How does an antibody grip a surface crowded with arginines? Their long, flexible side chains offer salt bridges, but water competes for every charge, and the nonpolar and aromatic residues between them need partners of another kind. This is the problem posed by a largely helical site on a bacterial DUF4129 domain-containing protein.

Target sequence: MVRHSLTGPPDPGAPDRLTFIYRADVVEHLWRHGVHPTPSTPPERVREFVRELYKYEIRQLRGRMLRNEFPRAQYATRVEDLRRRYAVLSLVPRQFLA

Starting antibody Fv: VH: EVQLQQSGPELVRPGASMKISCKASGYTFTDYNMNWVKQSHGKNLEWIGLILIDLDVASYNQKFKGKATLTVDKSSSTAYMELLSLTSEDSAVYYCARASSYDSDIGAFEYWGQGTTLTVSS VL: QAVVTQESALTTSPGETVTLTCRSSTGAVGGGMTANWVQEKPDHLFTGLIGGNTNRIPGVPARFSGSLIGDKAALTITGAQTEDEAIYFCALLHNFHWVFGGGTKLTVL

Computed backbone of the complex, before any changes:
């Protein structure tokens, strides 16, 4: 066990060298999108995923508007409502962390 | 070289409408969002709104809802802002500003047009 | 509505380091806001400097840096030059809404 004694393989129970503590208010926002970061999940990856989901939902909303699934006068309000659900994207990745 | 060329200065009467153009060159127009900004004489800058160009969808500062309308013509790489029901309070210099490529949601004011002076006089 | 506050004026000398600050009435910038910095020179010549709190825009001289200091956003000019005499605006993003500060007039003597 020389390698384990000198450098050692990672202890499965030990914290990772890069551990991320997320702000509680950010975690609440992420849960609404079904996103559950672990202490080893980098905030850059989380933000990228949420941003891709946001782009998808905006495209779907525009498609629904073009198909007349709701009055077109409501489009601007619906865009604002969707953007409020994605307000976490107004933060840089580091600001996800405590 | 990124360039945003805005339409020239305008003198208009109260109650009129007017449309400012912002023609983009030197980059792929649909890869970036466009912001619009008002500068009143002797006052702070005010953010008017953002157009998500690829998606053709606009988001507005509440103060400018009903006053400003943001549109794009992708085929001519031109963004537009229309101002309605003009009053003397609308006299200002208006700018388009291109967002960041790395993240257009948090980098909003990278390259600016030269400004369009609007004078509303009775 | 948030009020974004900047120093109204600052004076520095060539070669000195100067720091401009940007504060929100609604809370600490680092707690939920993102800063951009822009420069205005005569006649209405605007150029972006910093986005995303710290990201220097391509072509911006390296003497410009953005940071968060305490509860404020900050723009630092390390080794100010006479051509840096300008008005500097910050803009703070909160929930997809941008609010500009009143601008800081920097004089370089």
């Amino acid at each position: 066990m020389v390698r384990h004694s000198l450098t050692g393989p990672p202890d499965p129970g030990a914290p990772d060298r890069l551990t991320f503590i997320y702000r509680a208010d950010v975690v609440e926002h992420l849960w609404r999108h079904g996103v559950h970061p672990t202490p080893s999940t980098p905030p850059e990856r989380v933000r990228e995923f949420v941003r891709e989901l946001y782009k998808y939902e905006i495209r779907q909303l525009r498609g629904r508007m073009l198909r007349n699934e709701f009055p077109r006068a409501q489009y601007a309000t619906r865009v604002e409502d969707l953007r409020r659900r994605y307000a976490v994207l107004s933060l840089v990745p580091r600001q996800f962390l405590a | 070289e990124v360039q945003l060329q805005q339409s020239g200065p305008e003198l208009v009467r109260p109650g009129a409408s007017m449309k400012i153009s912002c023609k983009a060159s030197g980059y792929t127009f649909t890869d970036y969002n466009m912001n619009w900004v008002k500068q009143s004489h002797g006052k702070n800058l005010e953010w008017i709104g953002l157009i998500l160009i690829d998606l053709d969808v606009a988001s507005y500062n509440q103060k400018f809802k009903g006053k400003a309308t943001l549109t794009v013509d992708k085929s001519s790489s031109t963004a537009y802002m229309e101002l309605l029901s003009l009053t003397s309070e609308d006299s200002a210099v208006y700018y388009c500003a291109r967002a960041s490529s790395y993240d257009s949601d948090i980098g909003a004011f990278e390259y600016w047009g030269q400004g369009t002076t609007l004078t509303v006089s009775s | 509505q948030a009020v974004v506050t900047q120093e109204s004026a600052l004076t520095t000398s060539p070669g000195e380091t100067v720091t401009l600050t940007c504060r929100s009435s609604t809370g600490a910038v680092g707690g939920g806001m993102t800063a951009n910095w822009v420069q205005e020179k005569p006649d209405h010549l605007f150029t972006g400097l910093i986005g995303g709190n710290t990201n220097r825009i391509p072509g911006v001289p390296a003497r410009f840096s953005g940071s968060l200091i305490g509860d404020k956003a900050a723009l630092t000019i390390t080794g100010a030059q006479t051509e840096d005499e300008a008005i500097y605006f910050c803009a703070l993003l909160h929930n997809f809404h941008w609010v500009f500060g009143g601008g800081t007039k920097l004089t370089v003597l």

Residues are numbered sequentially along each chain. Nothing here has been made or assayed: all structures and binding effects are predictions.

We begin with heavy-chain L50->Q/D103->S and light-chain V29->Y. D103, in CDR-H3, forms salt bridges with target R47 and R51, while L50 only grazes target R83 and V29 grazes target Q95. Introducing these substitutions decreases predicted affinity. Y29 now rests against target S90, but Q50 finds no steady partner and S103 cannot replace the salt bridges. The lost charge is a plausible cause, though contacts elsewhere also disappear.

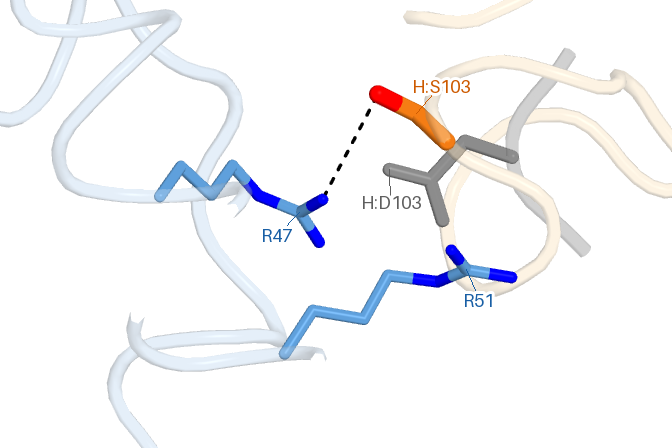
Heavy-chain D103->S near target R47 and R51, with the old side chain gray, the new one orange and target residues blue. Each close-up shows one of several predicted models, with close polar atoms joined by dashes; some don't hold up in repeat predictions, and the text doesn't count them.

Light-chain G32->D alters a CDR-L1 glycine that lightly touches target R23 and L91. With this modification, predicted affinity falls sharply, and the complex cannot be modelled reliably. An acid near an arginine looks reasonable, and no contacts are available to explain its cost in this setting.

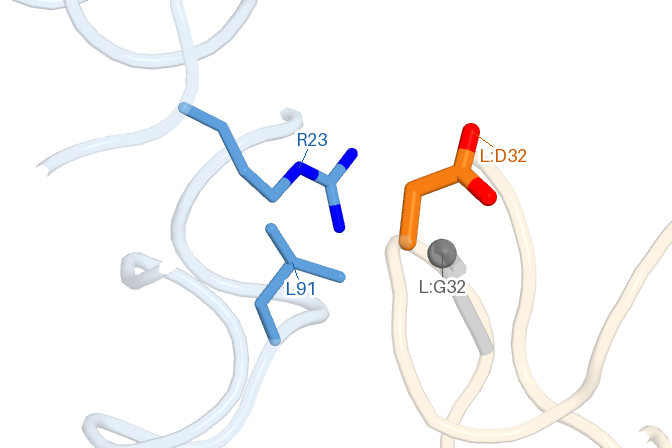
Light-chain G32->D overlaid on the earlier pose, with target R23 and L91.

Next comes heavy-chain D54->S with light-chain G30->S. D54, in CDR-H2, has no stable contact, and G30 brushes target R23 and Q95. The prediction is a large regression from the best design so far, again without a trustworthy pose. Removing an acid near a basic surface could matter, as could restricting a flexible glycine.

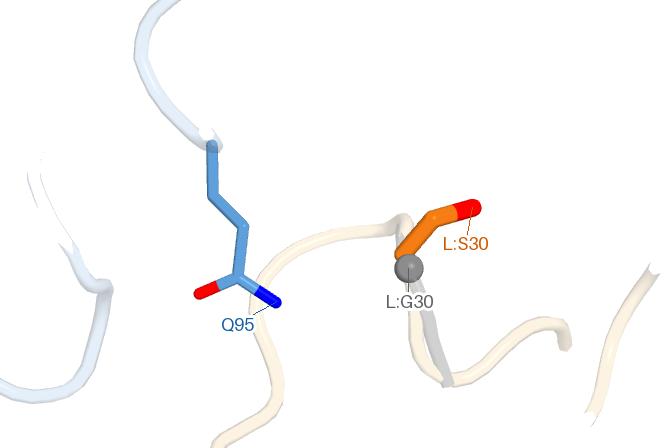
Light-chain G30->S overlaid on the earlier pose, with target Q95.

Consider heavy-chain L55->I with light-chain G32->F/M33->H. L55 lies against target I58 and hydrogen-bonds through its backbone to R62. G32 skims the target, and the M33 backbone bonds to target Q95. This variant is predicted to bind more loosely. Its placement is uncertain, so the cause remains open, and the starting design stays in place.

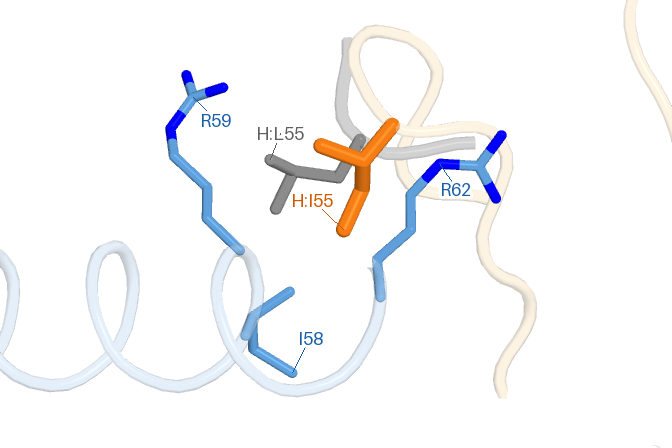
Heavy-chain L55->I overlaid on the earlier pose, with target I58, R59 and R62.

Heavy-chain L52->E/I106->P changes two loops. L52, in CDR-H2, makes only glancing contact with target Y54 and R83, while I106, in CDR-H3, sits against target S90 and V92. Introducing the pair increases predicted affinity, and both are carried forward.

E52 lies along target Y54, hydrogen-bonds to it and forms a salt bridge with R83. P106 settles against target L89 and S90. Glutamate seems to satisfy polar groups that leucine could not, and proline may stiffen its loop while keeping nonpolar contact. Their separate contributions are unknown.

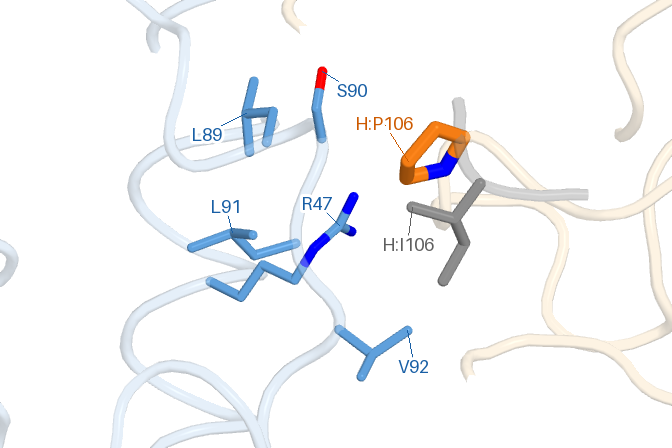
Heavy-chain I106->P with target R47, L89, S90, L91 and V92.

Heavy-chain Y102->S removes a CDR-H3 ring that has no lasting contact with the target. Predicted affinity holds about steady, and the substitution is set aside. The S102 backbone bonds to target R51, and heavy-chain D56 and S59 gain contacts with target R62 and R83. New contacts in a model need not add up to a gain.

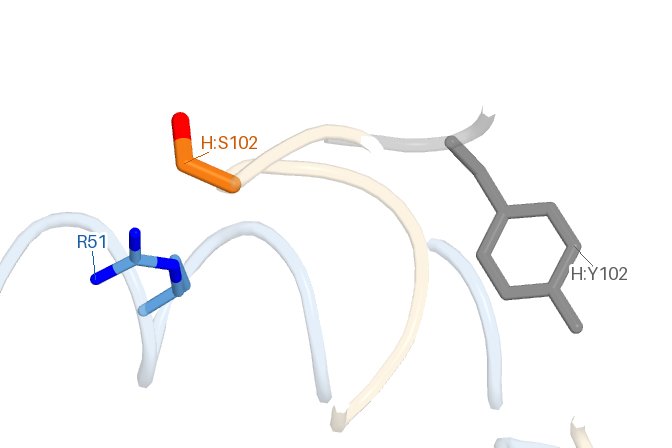
Heavy-chain Y102->S beside target R51, with the old binder overlaid on the new pose.

Another variant combines heavy-chain D56->S/S104->P with light-chain T34->I. D56 forms a salt bridge with target R62, and the S104 backbone bonds to target R47. T34 hydrogen-bonds to target Q95 and the backbone of S90. The computed result is a large step down from the best design so far, with no dependable pose. Serine gives up a charge, proline constrains the backbone and isoleucine adds bulk, so any of them could contribute.

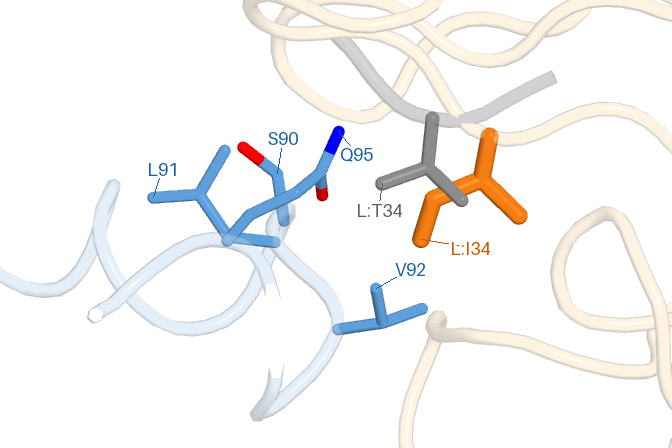
Light-chain T34->I with target S90, L91, V92 and Q95.

Light-chain T34->V replaces the hydroxyl of that same threonine, bonded to target S90 and Q95, with a methyl. The resulting antibody is predicted to bind more tightly and becomes the best design so far.

V34 gives up the hydrogen bonds and nestles against target L91 and V92. Heavy-chain D56 and S59 gain contacts too, but those also appeared with Y102->S without benefit. The likelier explanation is that this nonpolar patch suits a nonpolar group of threonine's size. Hydrogen bonds can be worth little when forming them means shedding water.

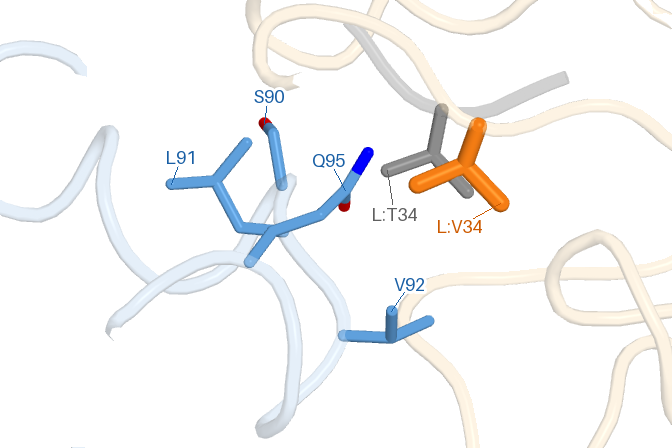
Light-chain T34->V with target S90, L91, V92 and Q95.

Now take heavy-chain L55->A/D105->Y with light-chain G32->R. L55 lies across target K55, I58 and R59. D105 just reaches target R47 and V92, and G32 brushes R23, L91 and Q95. Introducing these substitutions lowers predicted affinity. Y105 meets target V92 and R32 pairs with target D25, but R32 also approaches the positive R23, and A55 loses most of leucine's contact. Repulsion and lost packing may outweigh the gains.

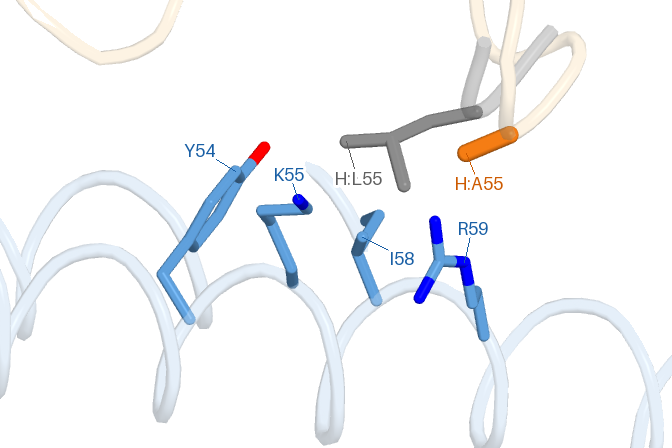
Heavy-chain L55->A with target Y54, K55, I58 and R59.

Heavy-chain Y102->S returns alongside light-chain G32->D/N53->T. All the old contacts are faint: Y102 with target R51, G32 with R23, L91 and Q95, and N53, in CDR-L2, with V92 and Q95. Predicted affinity rises, and all three substitutions are kept.

D32 forms a salt bridge with target R23, despite the like-charged D25 nearby. The S102 backbone bonds to target R51, and T53 grazes R94. The salt bridge is an appealing explanation, yet G32->D alone was very costly in the starting design. Its effect appears to depend on the surrounding sequence, and no single substitution can take the credit.

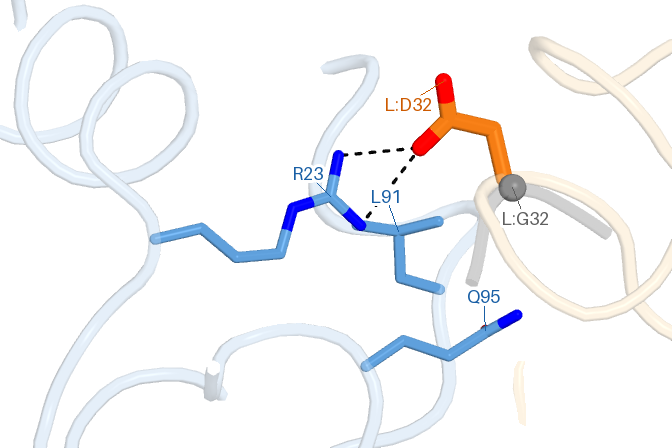
Light-chain G32->D with target R23, L91 and Q95.

The next variant carries heavy-chain D103->S and light-chain D32->Y/F96->L. D103 pairs with target R51, and D32 with target R23. F96, in CDR-L3, spreads over target R83, Y86, L89 and S90, with a backbone hydrogen bond to S90. The prediction is a regression from the best design so far.

Y32 bonds to target H29 and contacts A87, V88 and L91, while L96 shifts toward target R83, R84 and A87. Both acids lose their salt bridges, and CDR-H2 sheds contacts. The new packing apparently does not repay these losses.

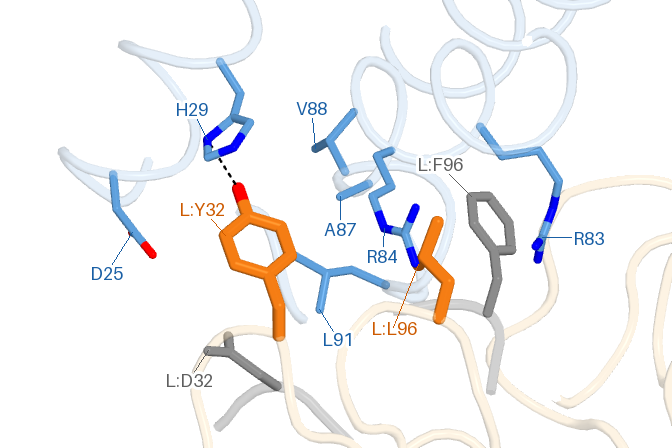
Light-chain D32->Y/F96->L with target D25, H29, R83, R84, A87, V88 and L91.

Light-chain G52->Y/L93->A/F96->L alters a glycine whose backbone bonds to target R94, a leucine resting on target S90, and the same broadly engaged phenylalanine. This antibody is predicted to bind far more loosely. Y52 reaches target V92 but loses the R94 bond, A93 hardly reaches S90, and L96 no longer covers Y86 or L89. Shrinking both CDR-L3 side chains probably leaves this helix poorly covered, although the tyrosine may share responsibility.

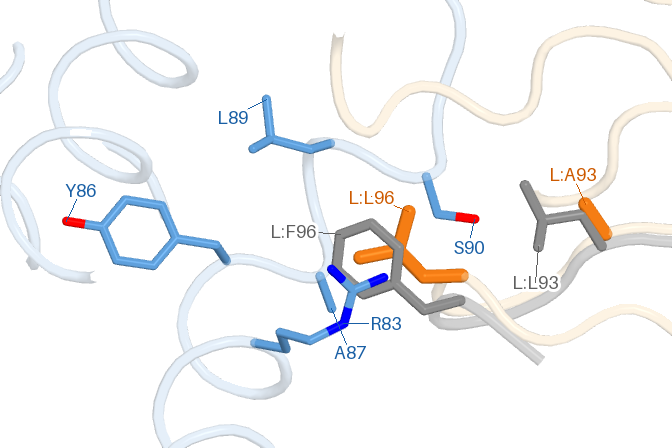
Light-chain F96->L/L93->A with target R83, Y86, A87, L89 and S90.

Heavy-chain S101->D/S104->T is combined with light-chain N55->D. S104 brushes target R47, and the other two have no steady partner. Introducing them leaves predicted affinity essentially unchanged. Neither new aspartate engages the target, T104 stays marginal, and heavy-chain S102 loses its bond to target R51. Extra negative charge seems to offer little without a partner in reach.

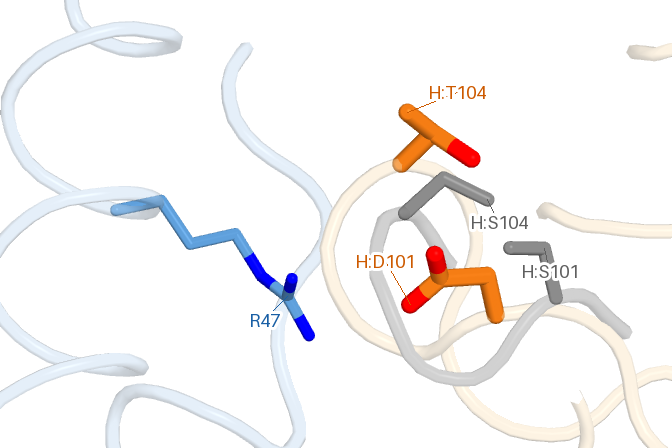
Heavy-chain S104->T/S101->D with target R47.

Heavy-chain S104->T/A108->G joins that lightly touching serine with a CDR-H3 alanine that makes no consistent contact. Predicted affinity stays about level. T104 still only grazes target R47 and G108 finds no partner, suggesting that neither methyl group matters much.

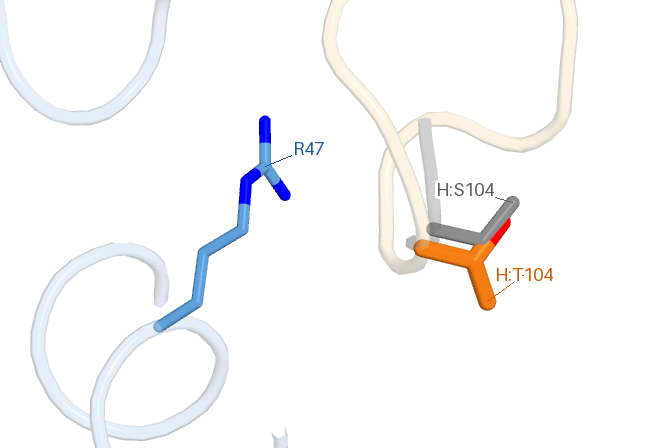
Heavy-chain S104->T with target R47.

Heavy-chain S104->T is then tried alone, at the same spot beside target R47. The prediction shows no appreciable change from the best design so far. Contact remains slight, which suggests that the preceding variants were not hiding a benefit from threonine.

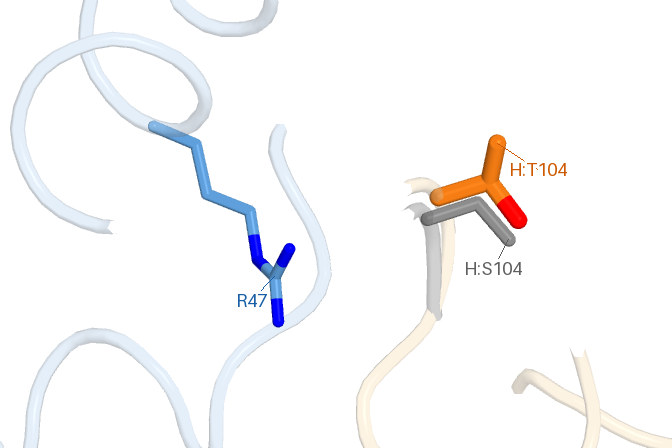
Heavy-chain S104->T beside target R47.

Light-chain D32->Y/V34->A/L93->I replaces the acid paired with target R23, the valine against target V92 and the leucine against target S90. The resulting antibody is expected to bind much more weakly. Y32 bonds to the backbone of target D25 and again contacts H29, A87, V88 and L91, but the salt bridge is gone, and A34 and I93 only skim S90. Alanine may be too short, and isoleucine may branch in the wrong place.

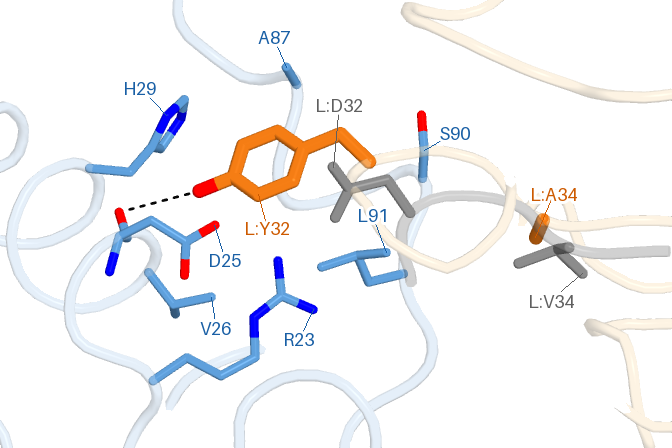
Light-chain D32->Y/V34->A with target R23, D25, V26, H29, A87, S90 and L91.

Light-chain N55->D, on its own, changes a CDR-L2 residue with no steady target contact. Introducing it leaves predicted affinity about the same. The aspartate also lacks a partner, consistent with its being too distant to matter.

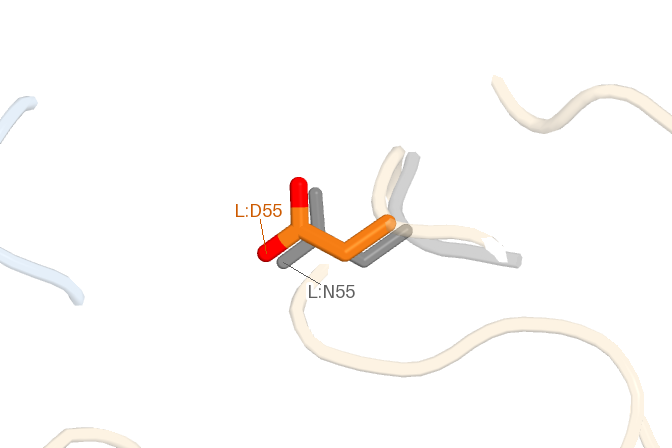
Light-chain N55->D, with no target residue close enough to be drawn.

The best design overall carries heavy-chain L52->E/Y102->S/I106->P and light-chain G32->D/T34->V/N53->T. It is predicted to bind far better than the starting antibody, with a confidently modelled interface.

Final sequence: VH: EVQLQQSGPELVRPGASMKISCKASGYTFTDYNMNWVKQSHGKNLEWIGLIEIDLDVASYNQKFKGKATLTVDKSSSTAYMELLSLTSEDSAVYYCARASSSDSDPGAFEYWGQGTTLTVSS VL: QAVVTQESALTTSPGETVTLTCRSSTGAVGGDMVANWVQEKPDHLFTGLIGGTTNRIPGVPARFSGSLIGDKAALTITGAQTEDEAIYFCALLHNFHWVFGGGTKLTVL

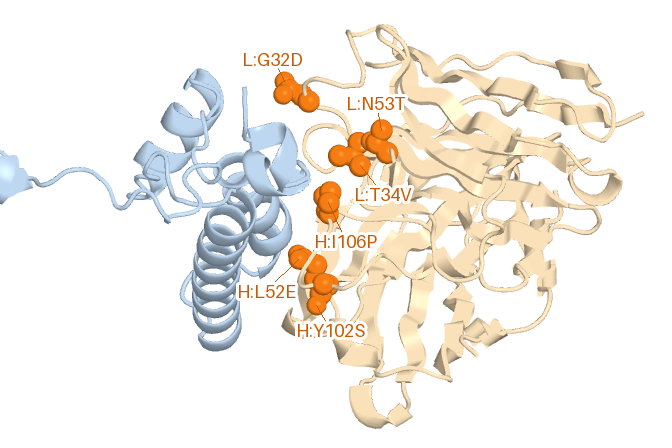
The final complex, with the target pale blue, the antibody pale orange and side chains that differ from the start as orange spheres.

What does this target want? The predictions favor acids placed directly against its arginines: heavy-chain E52 at target R83 and Y54, D54 at R59, D56 at R62 and D103 at R51. Light-chain D32 pairs with target R23, though it is favored only in the later sequence context. Heavy-chain K65, in the framework, supplies the reverse pairing with target E80.

Between the charges, the predictions favor well-fitted nonpolar side chains. Heavy-chain L55 and V57 cover the area around target I58, while heavy-chain P106 and light-chain V34 meet the patch around V92. Light-chain L93 and the aromatic F96 lie against target S90, with F96 extending to R83, Y86 and L89. Valine at light-chain 34 has the clearest individual support. Light-chain G30, G31, M33 and G52 add backbone hydrogen bonds to target R23, R94 or Q95.

The predictions argue against removing paired acids, shrinking the packing residues or placing bulky groups at light-chain 32, although this evidence comes from combined substitutions. Acids added beyond the reach of a partner bring no predicted gain.